Side-chain replacements in a minibinder against a Copia-like retrotransposon protein

The target was a Retrotransposon Copia-like N-terminal domain-containing protein from Pentapetalae, and the sequence used may represent one domain of it. Its binding site was a largely helical surface on which nonpolar side chains lay among lysines and arginines.

Target sequence: MTNLAKLEFVALDIIGKNYLSWVLDAEIYLDGMSLVNTIKNDNKTSSQNKAKTIISLRRHLHKKLKIEYLTIKDPLFLWQNFKERYDHQRTVILSKACYD

Starting minibinder, 84 residues: SIEDLIIRQALIETIKLVLIVVKGYKGREEEVVEVIKEDAAYNAEDLVKDSDSQINKDILSSFKSILKSPNIIEDLKELLKKIQ

Modelled complex:
């Protein structure tokens, strides 16, 4: 039981000040729900599990982010977009397969 | 207002996500709803908290009631039909 992660898990800030801690907390939260595979590359997860993940991640987003990503139903896309947007230490494209 | 229409569309998308989840777990709807209902309700409440629209508030109230319903799939479909 991850009561702390579910109840006190701080929403991702609009400018991403808490991005690194949010990622760690979100991974723990999703792992507790058996959904962590939905944010991994090349996953074969069901659309239902993807929808569950999106509902859970949206719960932990600033309202403006919920609205900005309103139609995104793929948690991997959302996860990668947040990384590109907020992970400023990242300067190299990691997946050349997505680049083609 | 434009903001209220955007909030209404966001409520529709939230309802559609829950419908996707529960339809995928036929025969286990109550179990699946228990996992997601707090997050789904919180998302909808957060969207509506800044809305002055009674329509949006009524949608929120209906949605929260449906999350406790034994007929959640049909009730969500009916709600979507009424608000779209």
């Amino acid at each position: 039981m991850t009561n702390l992660a579910k109840l006190e898990f701080v929403a991702l800030d609009i400018i991403g000040k808490n991005y690194l801690s949010w990622v760690l907390d979100a991974e723990i939260y999703l792992d507790g729900m058996s959904l962590v595979n939905t944010i991994k590359n090349d996953n074969k997860t069901s659309s239902q599990n993807k929808a569950k993940t999106i509902i859970s991640l949206r719960r932990h987003l600033h309202k403006k982010l919920k609205i900005e990503y309103l139609t995104i139903k793929d948690p991997l896309f959302l996860w990668q977009n947040f990384k590109e947007r907020y992970d400023h230490q990242r300067t190299v494209i990691l997946s050349k397969a997505c680049y083609d | 207002s434009i903001e209220d229409l955007i909030i209404r569309q966001a409520l529709i998308e939230t309802i559609k996500l829950v419908l996707i989840v529960v339809k995928g777990y036929k025969g286990r709807e109550e179990e699946v709803v228990e996992v997601i209902k707090e997050d789904a309700a919180y998302n909808a409440e957060d969207l509506v908290k800044d809305s002055d629209s009674q329509i949006n508030k009524d949608i929120l109230s209906s949605f929260k009631s449906i999350l406790k319903s034994p007929n959640i799939i049909e009730d969500l479909k009916e709600l979507l039909k009424k608000i779209q």

All structures and outcomes described here were computed, and none was measured. In the starting model, the binder's first helix lay against target Ala51, Ile54, Ile55, Leu70 and Lys73, while its second helix ran past target Lys52, Ile55, Arg58, Arg59 and Lys66. Each mutant was made from the best design up to that point, called the parent sequence, and compared with it.

The L47M replacement altered a second-helix leucine whose backbone formed a hydrogen bond with target Lys63. Predicted binding moved in neither direction, and the parent sequence was kept. Met47 rested against target Lys66 and Ile67 but lacked the hydrogen bond, so the gain and loss may have balanced.

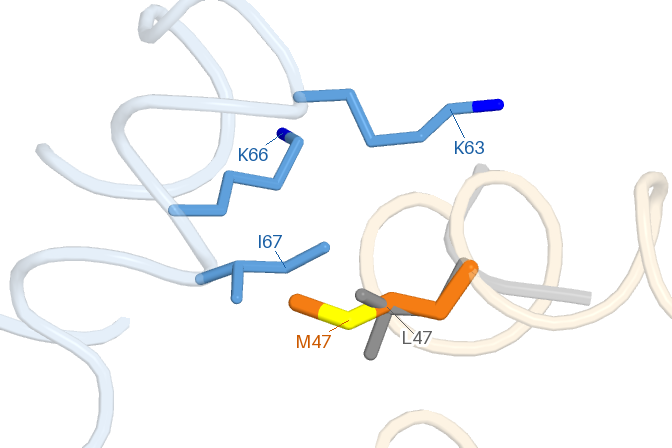
L47M is shown beside target Lys63, Lys66 and Ile67, with the old side chain in gray, the new one in orange and target residues in blue. Dashes in these pictures mark polar contacts in a single prediction; the text goes by what most predictions agree on, which may be fewer bonds.

The Y42K mutant exchanged a second-helix tyrosine that lay against target Arg59. Judged against the parent sequence, it conferred greatly diminished predicted binding and was discarded. Lys42 still touched Arg59, but it put a positive charge beside another, where the aromatic ring had probably given the arginine a favorable surface.

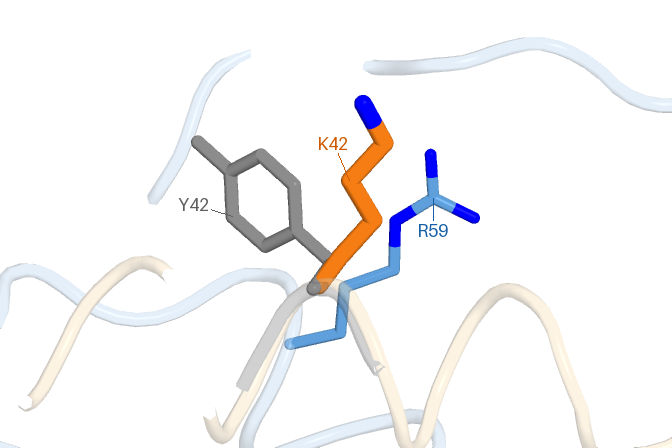
Y42K is shown with target Arg59.

In the first helix, T14W replaced a threonine that only grazed target Arg58. With this replacement, the binder ended up binding far worse in the prediction, and Thr14 was retained. The mutant could not be placed reliably on the target, possibly because a position with so little contact still lacked room for an indole ring.

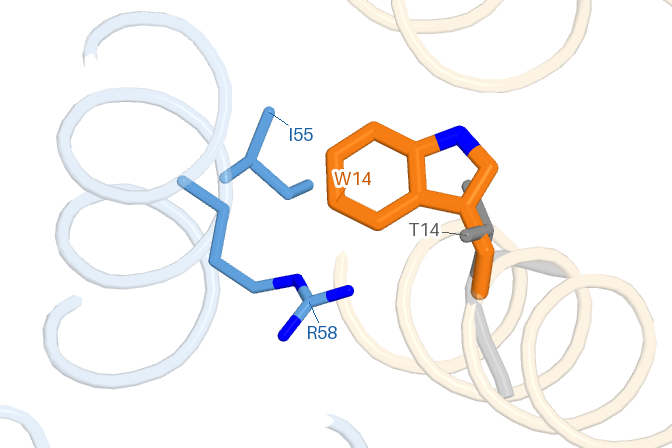
T14W is shown with target Ile55 and Arg58.

The I36K replacement changed a second-helix isoleucine that sat against target Lys52 and Ile55. The direction of predicted binding was steeply downward, and the isoleucine stayed. No dependable model of the complex emerged. A lysine here would probably be repelled by target Lys52 and be a poor partner for the nonpolar Ile55.

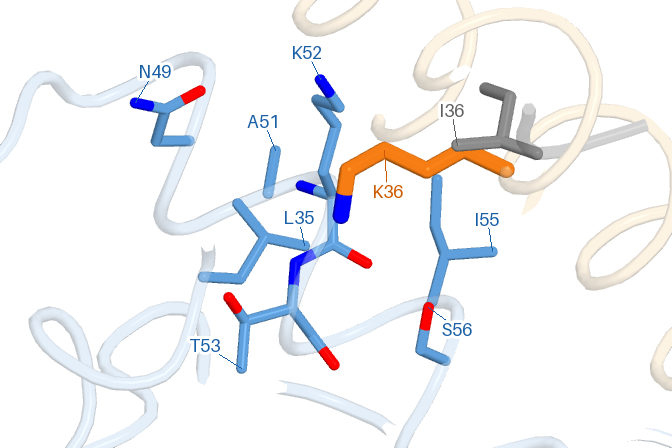
I36K is overlaid on the parent's pose, among target residues including Lys52, Ile55 and Ser56.

The I20S mutant shortened a first-helix side chain that contacted target Ala51 and Lys73. Relative to the parent sequence, it was predicted to bind much more weakly and was dropped. Ser20 merely brushed Lys73; binder Glu13 also lost its salt bridge to that lysine, and binder Leu17 lost contact with target Ala51. The isoleucine's bulk therefore seemed to help seat this stretch of helix.

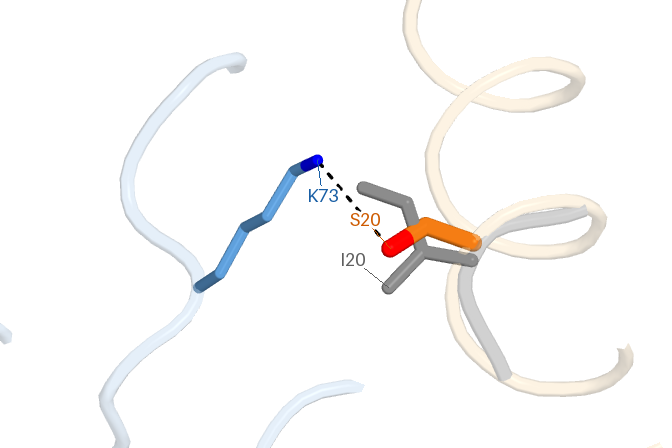
I20S is shown near target Lys73, with the parent binder overlaid on the mutant's pose.

At the adjacent position, V21Q replaced a valine nestled against target Ala51 and Lys52. The binder came out with far poorer computed binding, so Val21 was kept. Its placement on the target became uncertain, which suggested that a longer, polar side chain fitted badly where a compact nonpolar one had been.

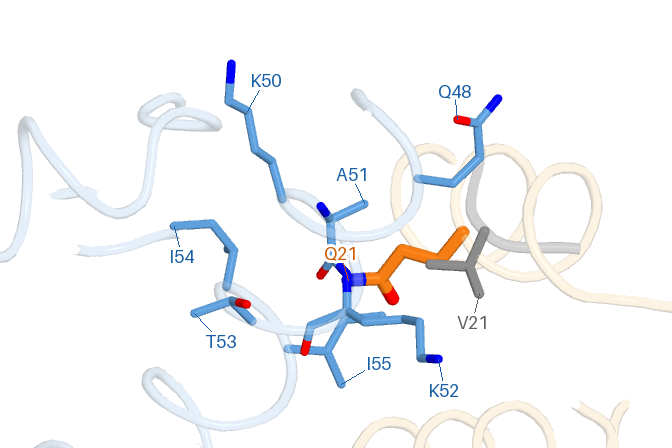
V21Q is overlaid on the parent's pose, with target residues including Gln48, Ala51, Lys52 and Ile55.

The D46L replacement removed a second-helix aspartate that lay against target Lys66 and formed a salt bridge with it. Predicted binding fell sharply, and the replacement was not adopted. The model gave no trustworthy bound arrangement. Leucine cannot pair with the lysine's charge, and any added nonpolar contact apparently did not compensate.

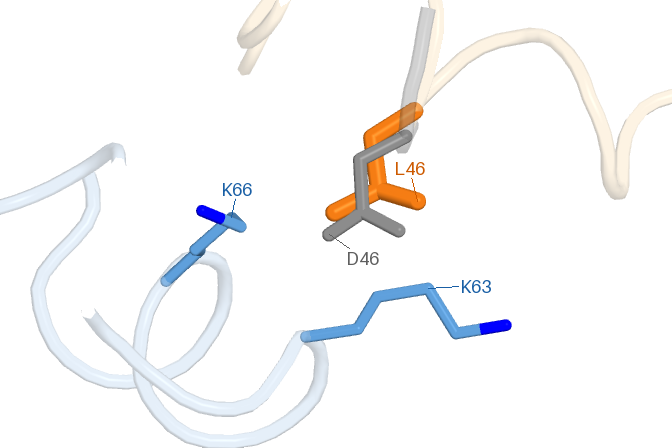
D46L is shown with target Lys63 and Lys66.

The N43I mutant changed a second-helix asparagine that touched target Arg58 and Arg59 and formed hydrogen bonds with Lys66 and the backbone of Ile55 and Arg59. Compared with the parent sequence, it conferred improved predicted binding and became the new parent. Ile43 fitted against target Ile55, Arg58, Arg59 and Lys66. Binder Leu47 gained contact with target Lys66 and Ile67, while binder Asp39 lost a hydrogen bond to target Ser56. Arginine and lysine have hydrocarbon stems as well as charged tips, and packing among these stems and Ile55 may have been worth more than the neutral amide's hydrogen bonds.

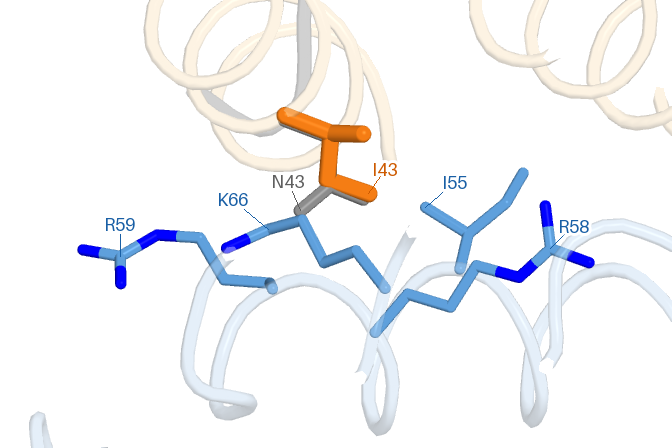
N43I is shown with target Ile55, Arg58, Arg59 and Lys66.

One helical turn away, A40D replaced an alanine in marginal contact with target Ile55. The binder ended up with much worse predicted binding, and Ala40 remained. No reliable complex was obtained, perhaps because the carboxylate would have had to shed water beside a nonpolar side chain in a confined space.

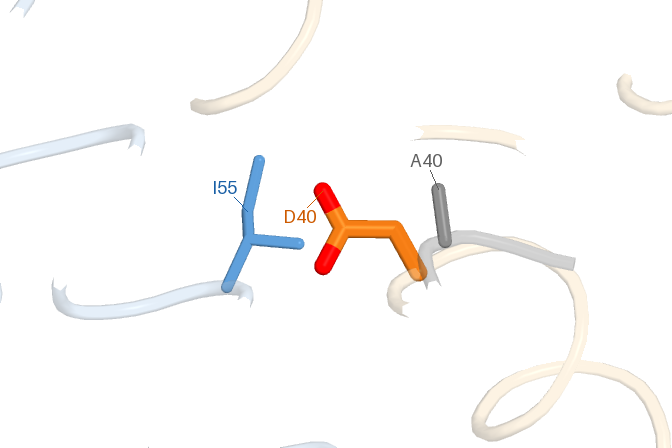
A40D is overlaid on the parent's pose beside target Ile55.

The A40L mutant put leucine in place of the same alanine next to target Ile55. Predicted binding shifted strongly downward, and the parent sequence stood. Leu40 did lie against Ile55, but binder Leu47 lost contact with target Ile67. Since both a charged and a nonpolar replacement fared badly, size was the likely constraint at position 40.

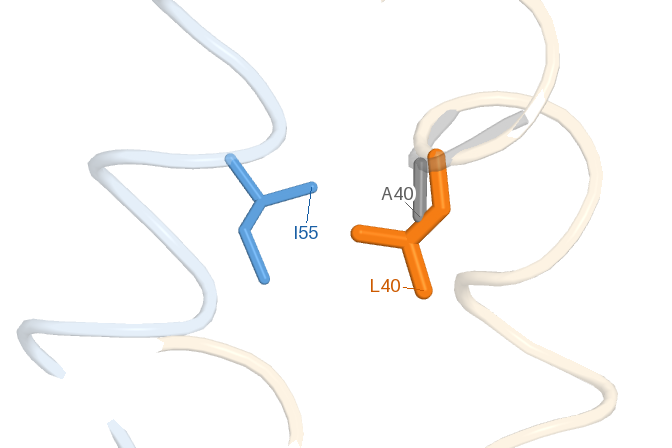
A40L is shown with target Ile55.

The D39M replacement altered a second-helix aspartate that, in the current parent, formed salt bridges with target Lys6 and Arg59, lay against that arginine and hydrogen-bonded to Tyr29. Judged against the parent sequence, it conferred better predicted binding and was carried forward alongside N43I. Met39 contacted target Tyr29, Ser56 and Arg59. Binder Ile36 regained contact with target Ile55, although binder Asp46 and Leu47 no longer packed against target Lys66. The flexible methionine may have filled this patch well enough to outweigh the lost salt bridges, which often contribute little when exposed to water.

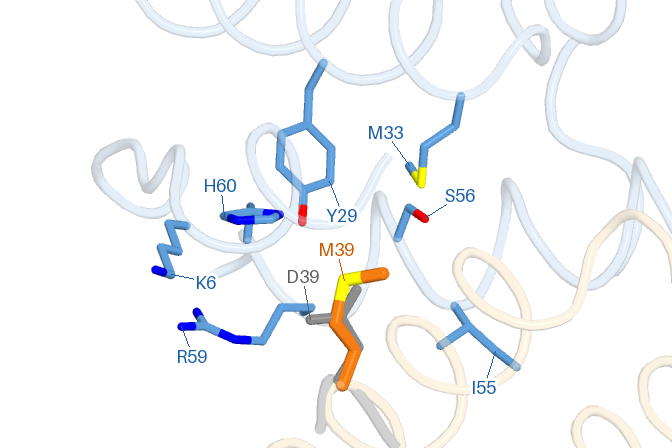
D39M is shown among target residues including Lys6, Tyr29, Ser56 and Arg59.

The K23E mutant reversed the charge of a first-helix lysine that had no persistent contact with the target. The binder was predicted to bind about as well as before, and Lys23 was kept. Glu23 likewise found no partner, and probably lay too far from the target's basic residues for its charge to matter.

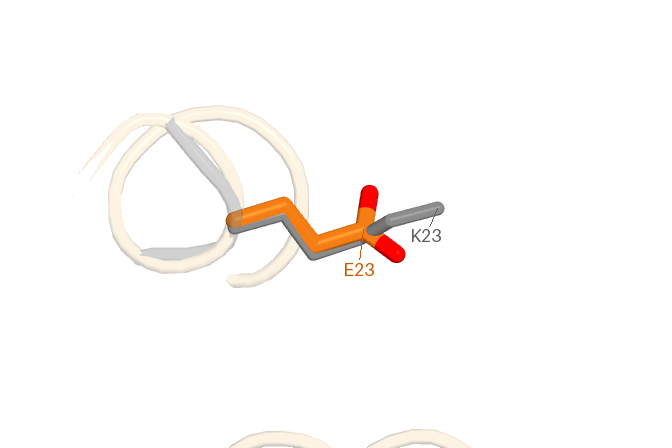
K23E is shown with no target residue near enough to draw.

In the second helix, V35I enlarged a valine that rested on target Ala5. Predicted binding showed no clear shift, leaving the parent sequence in place. Ile35 touched the same alanine, so the extra carbon seemed to be accommodated without adding useful contact.

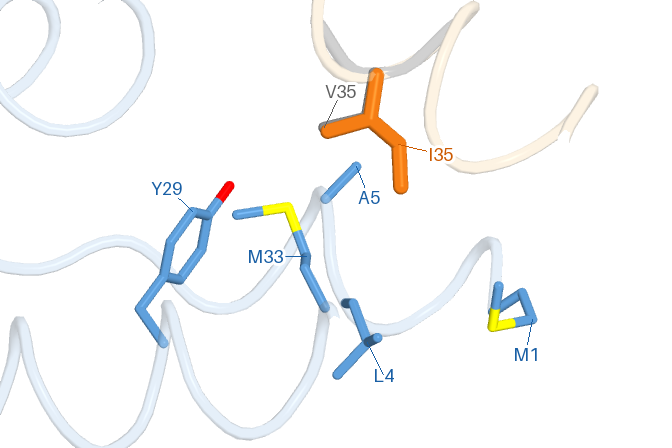
V35I is shown with target Met1, Leu4, Ala5, Tyr29 and Met33.

The R28E replacement changed a loop arginine that made no lasting contact with the target. Against the parent sequence, it conferred essentially no change in predicted binding and was not retained. Glu28 also stayed unengaged, suggesting that extra negative charge offered little without a nearby partner.

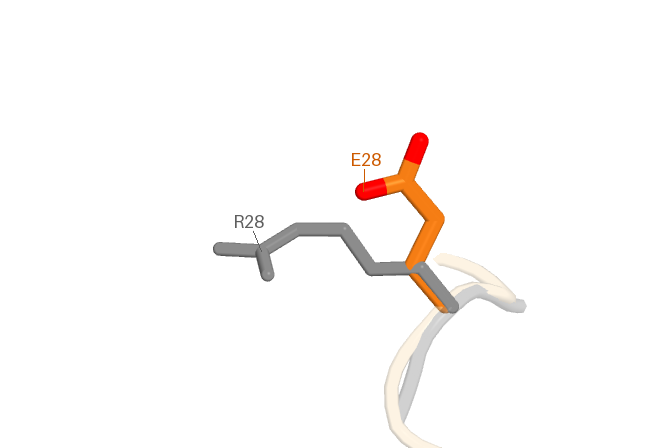
R28E is shown without target residues, none being close enough to draw.

The V18W mutant replaced a first-helix valine that only skimmed target Ile55. The binder ended up far worse in predicted binding, and the valine was kept. Its position on the target could not be established with confidence. Tryptophan probably crowded the space near Ile55 or disturbed the packing of the binder's own helices.

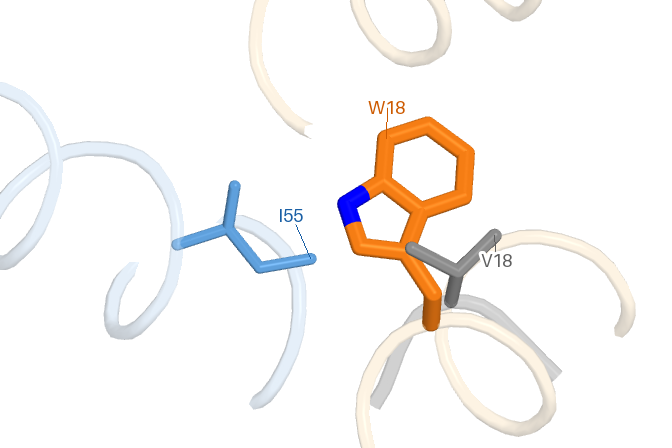
V18W is overlaid on the parent's pose next to target Ile55.

The Y25D replacement removed a loop tyrosine that had contacted target Gln48, Asn49 and Lys52 at the start but had no stable partner in the current parent. Predicted binding stayed roughly level, and the parent sequence was unchanged. Asp25 made no consistent contact either, so this position appeared to contribute little in this background.

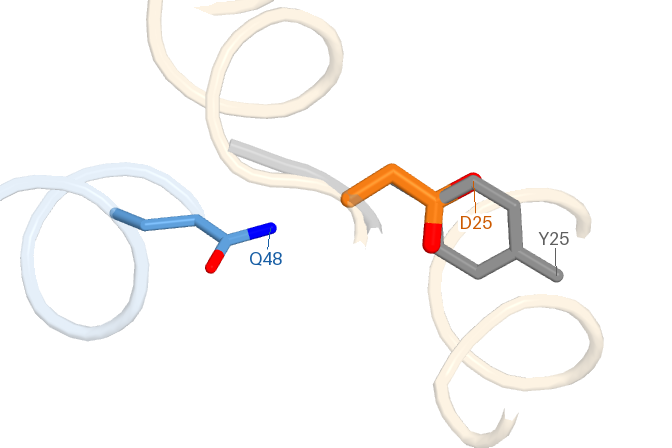
Y25D is shown with target Gln48.

The I43D mutant replaced the isoleucine introduced earlier, which lay against target Ile55, Arg58, Arg59 and Lys66. Judged against the parent sequence, it conferred about the same predicted binding, and Ile43 was retained. Asp43 formed salt bridges with target Arg58 and Lys66, and binder Asp46 switched its salt bridge from target Lys66 to Arg59. Binder Ile6 and Gln9 gained contact with target Ile67 and Leu70, respectively, while binder Leu47 lost its interactions with target Lys63 and Ile67. This basic patch could apparently be engaged about equally well by packing or by charge pairing.

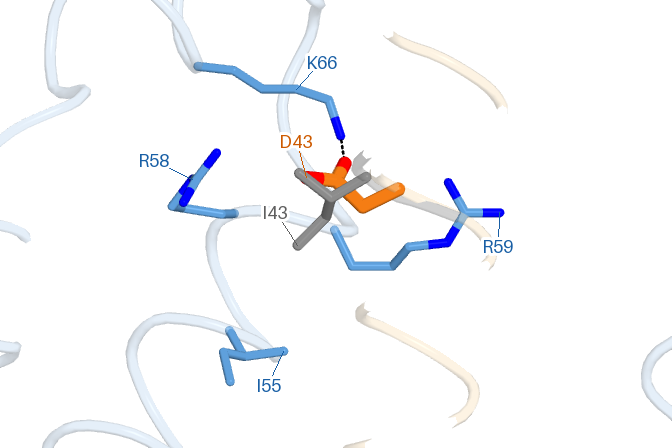
I43D is shown with target Ile55, Arg58, Arg59 and Lys66.

The best design overall carried N43I and D39M. It was predicted to bind far better than the starting minibinder, and its interface was modelled with confidence.

Final sequence: SIEDLIIRQALIETIKLVLIVVKGYKGREEEVVEVIKEMAAYIAEDLVKDSDSQINKDILSSFKSILKSPNIIEDLKELLKKIQ

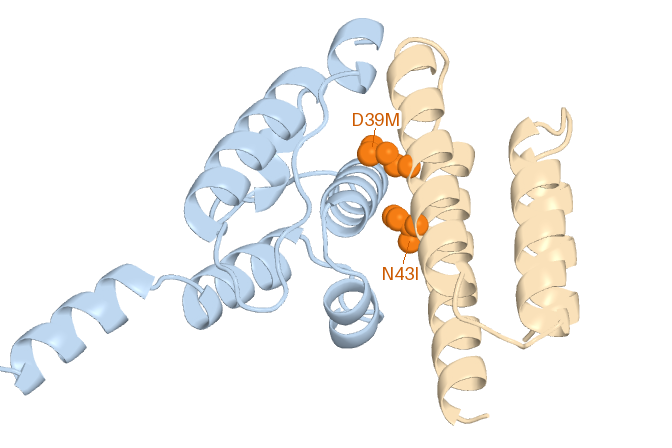
The final complex is shown with the target in pale blue, the binder in pale orange and the side chains changed by D39M and N43I as orange spheres.

Taken together, the predictions favored a binder that covered target Ala51, Lys52 and Ile55 with nonpolar side chains. Binder Ile20, Val21 and Ile36 served this role, and a polar or charged replacement at each was very costly. Around target Tyr29, Arg58, Arg59 and Lys66, the predictions favored methionine over aspartate at binder position 39, tyrosine over lysine at 42, and aspartate over leucine at 46. Position 43 did better with isoleucine than asparagine, and about as well with aspartate as isoleucine. Binder Ala10 and Leu17 added packing, and Glu13, Glu29 and Asp50 paired with target Lys73, Lys52 and Lys63, respectively, although these positions were not varied.

The replacements at binder positions 23, 25, 28, 35 and 47 made little predicted difference. The predictions argued against lysine facing the target's basic residues, and against enlarging the lightly contacting Thr14, Val18 and Ala40, where small side chains were preferred.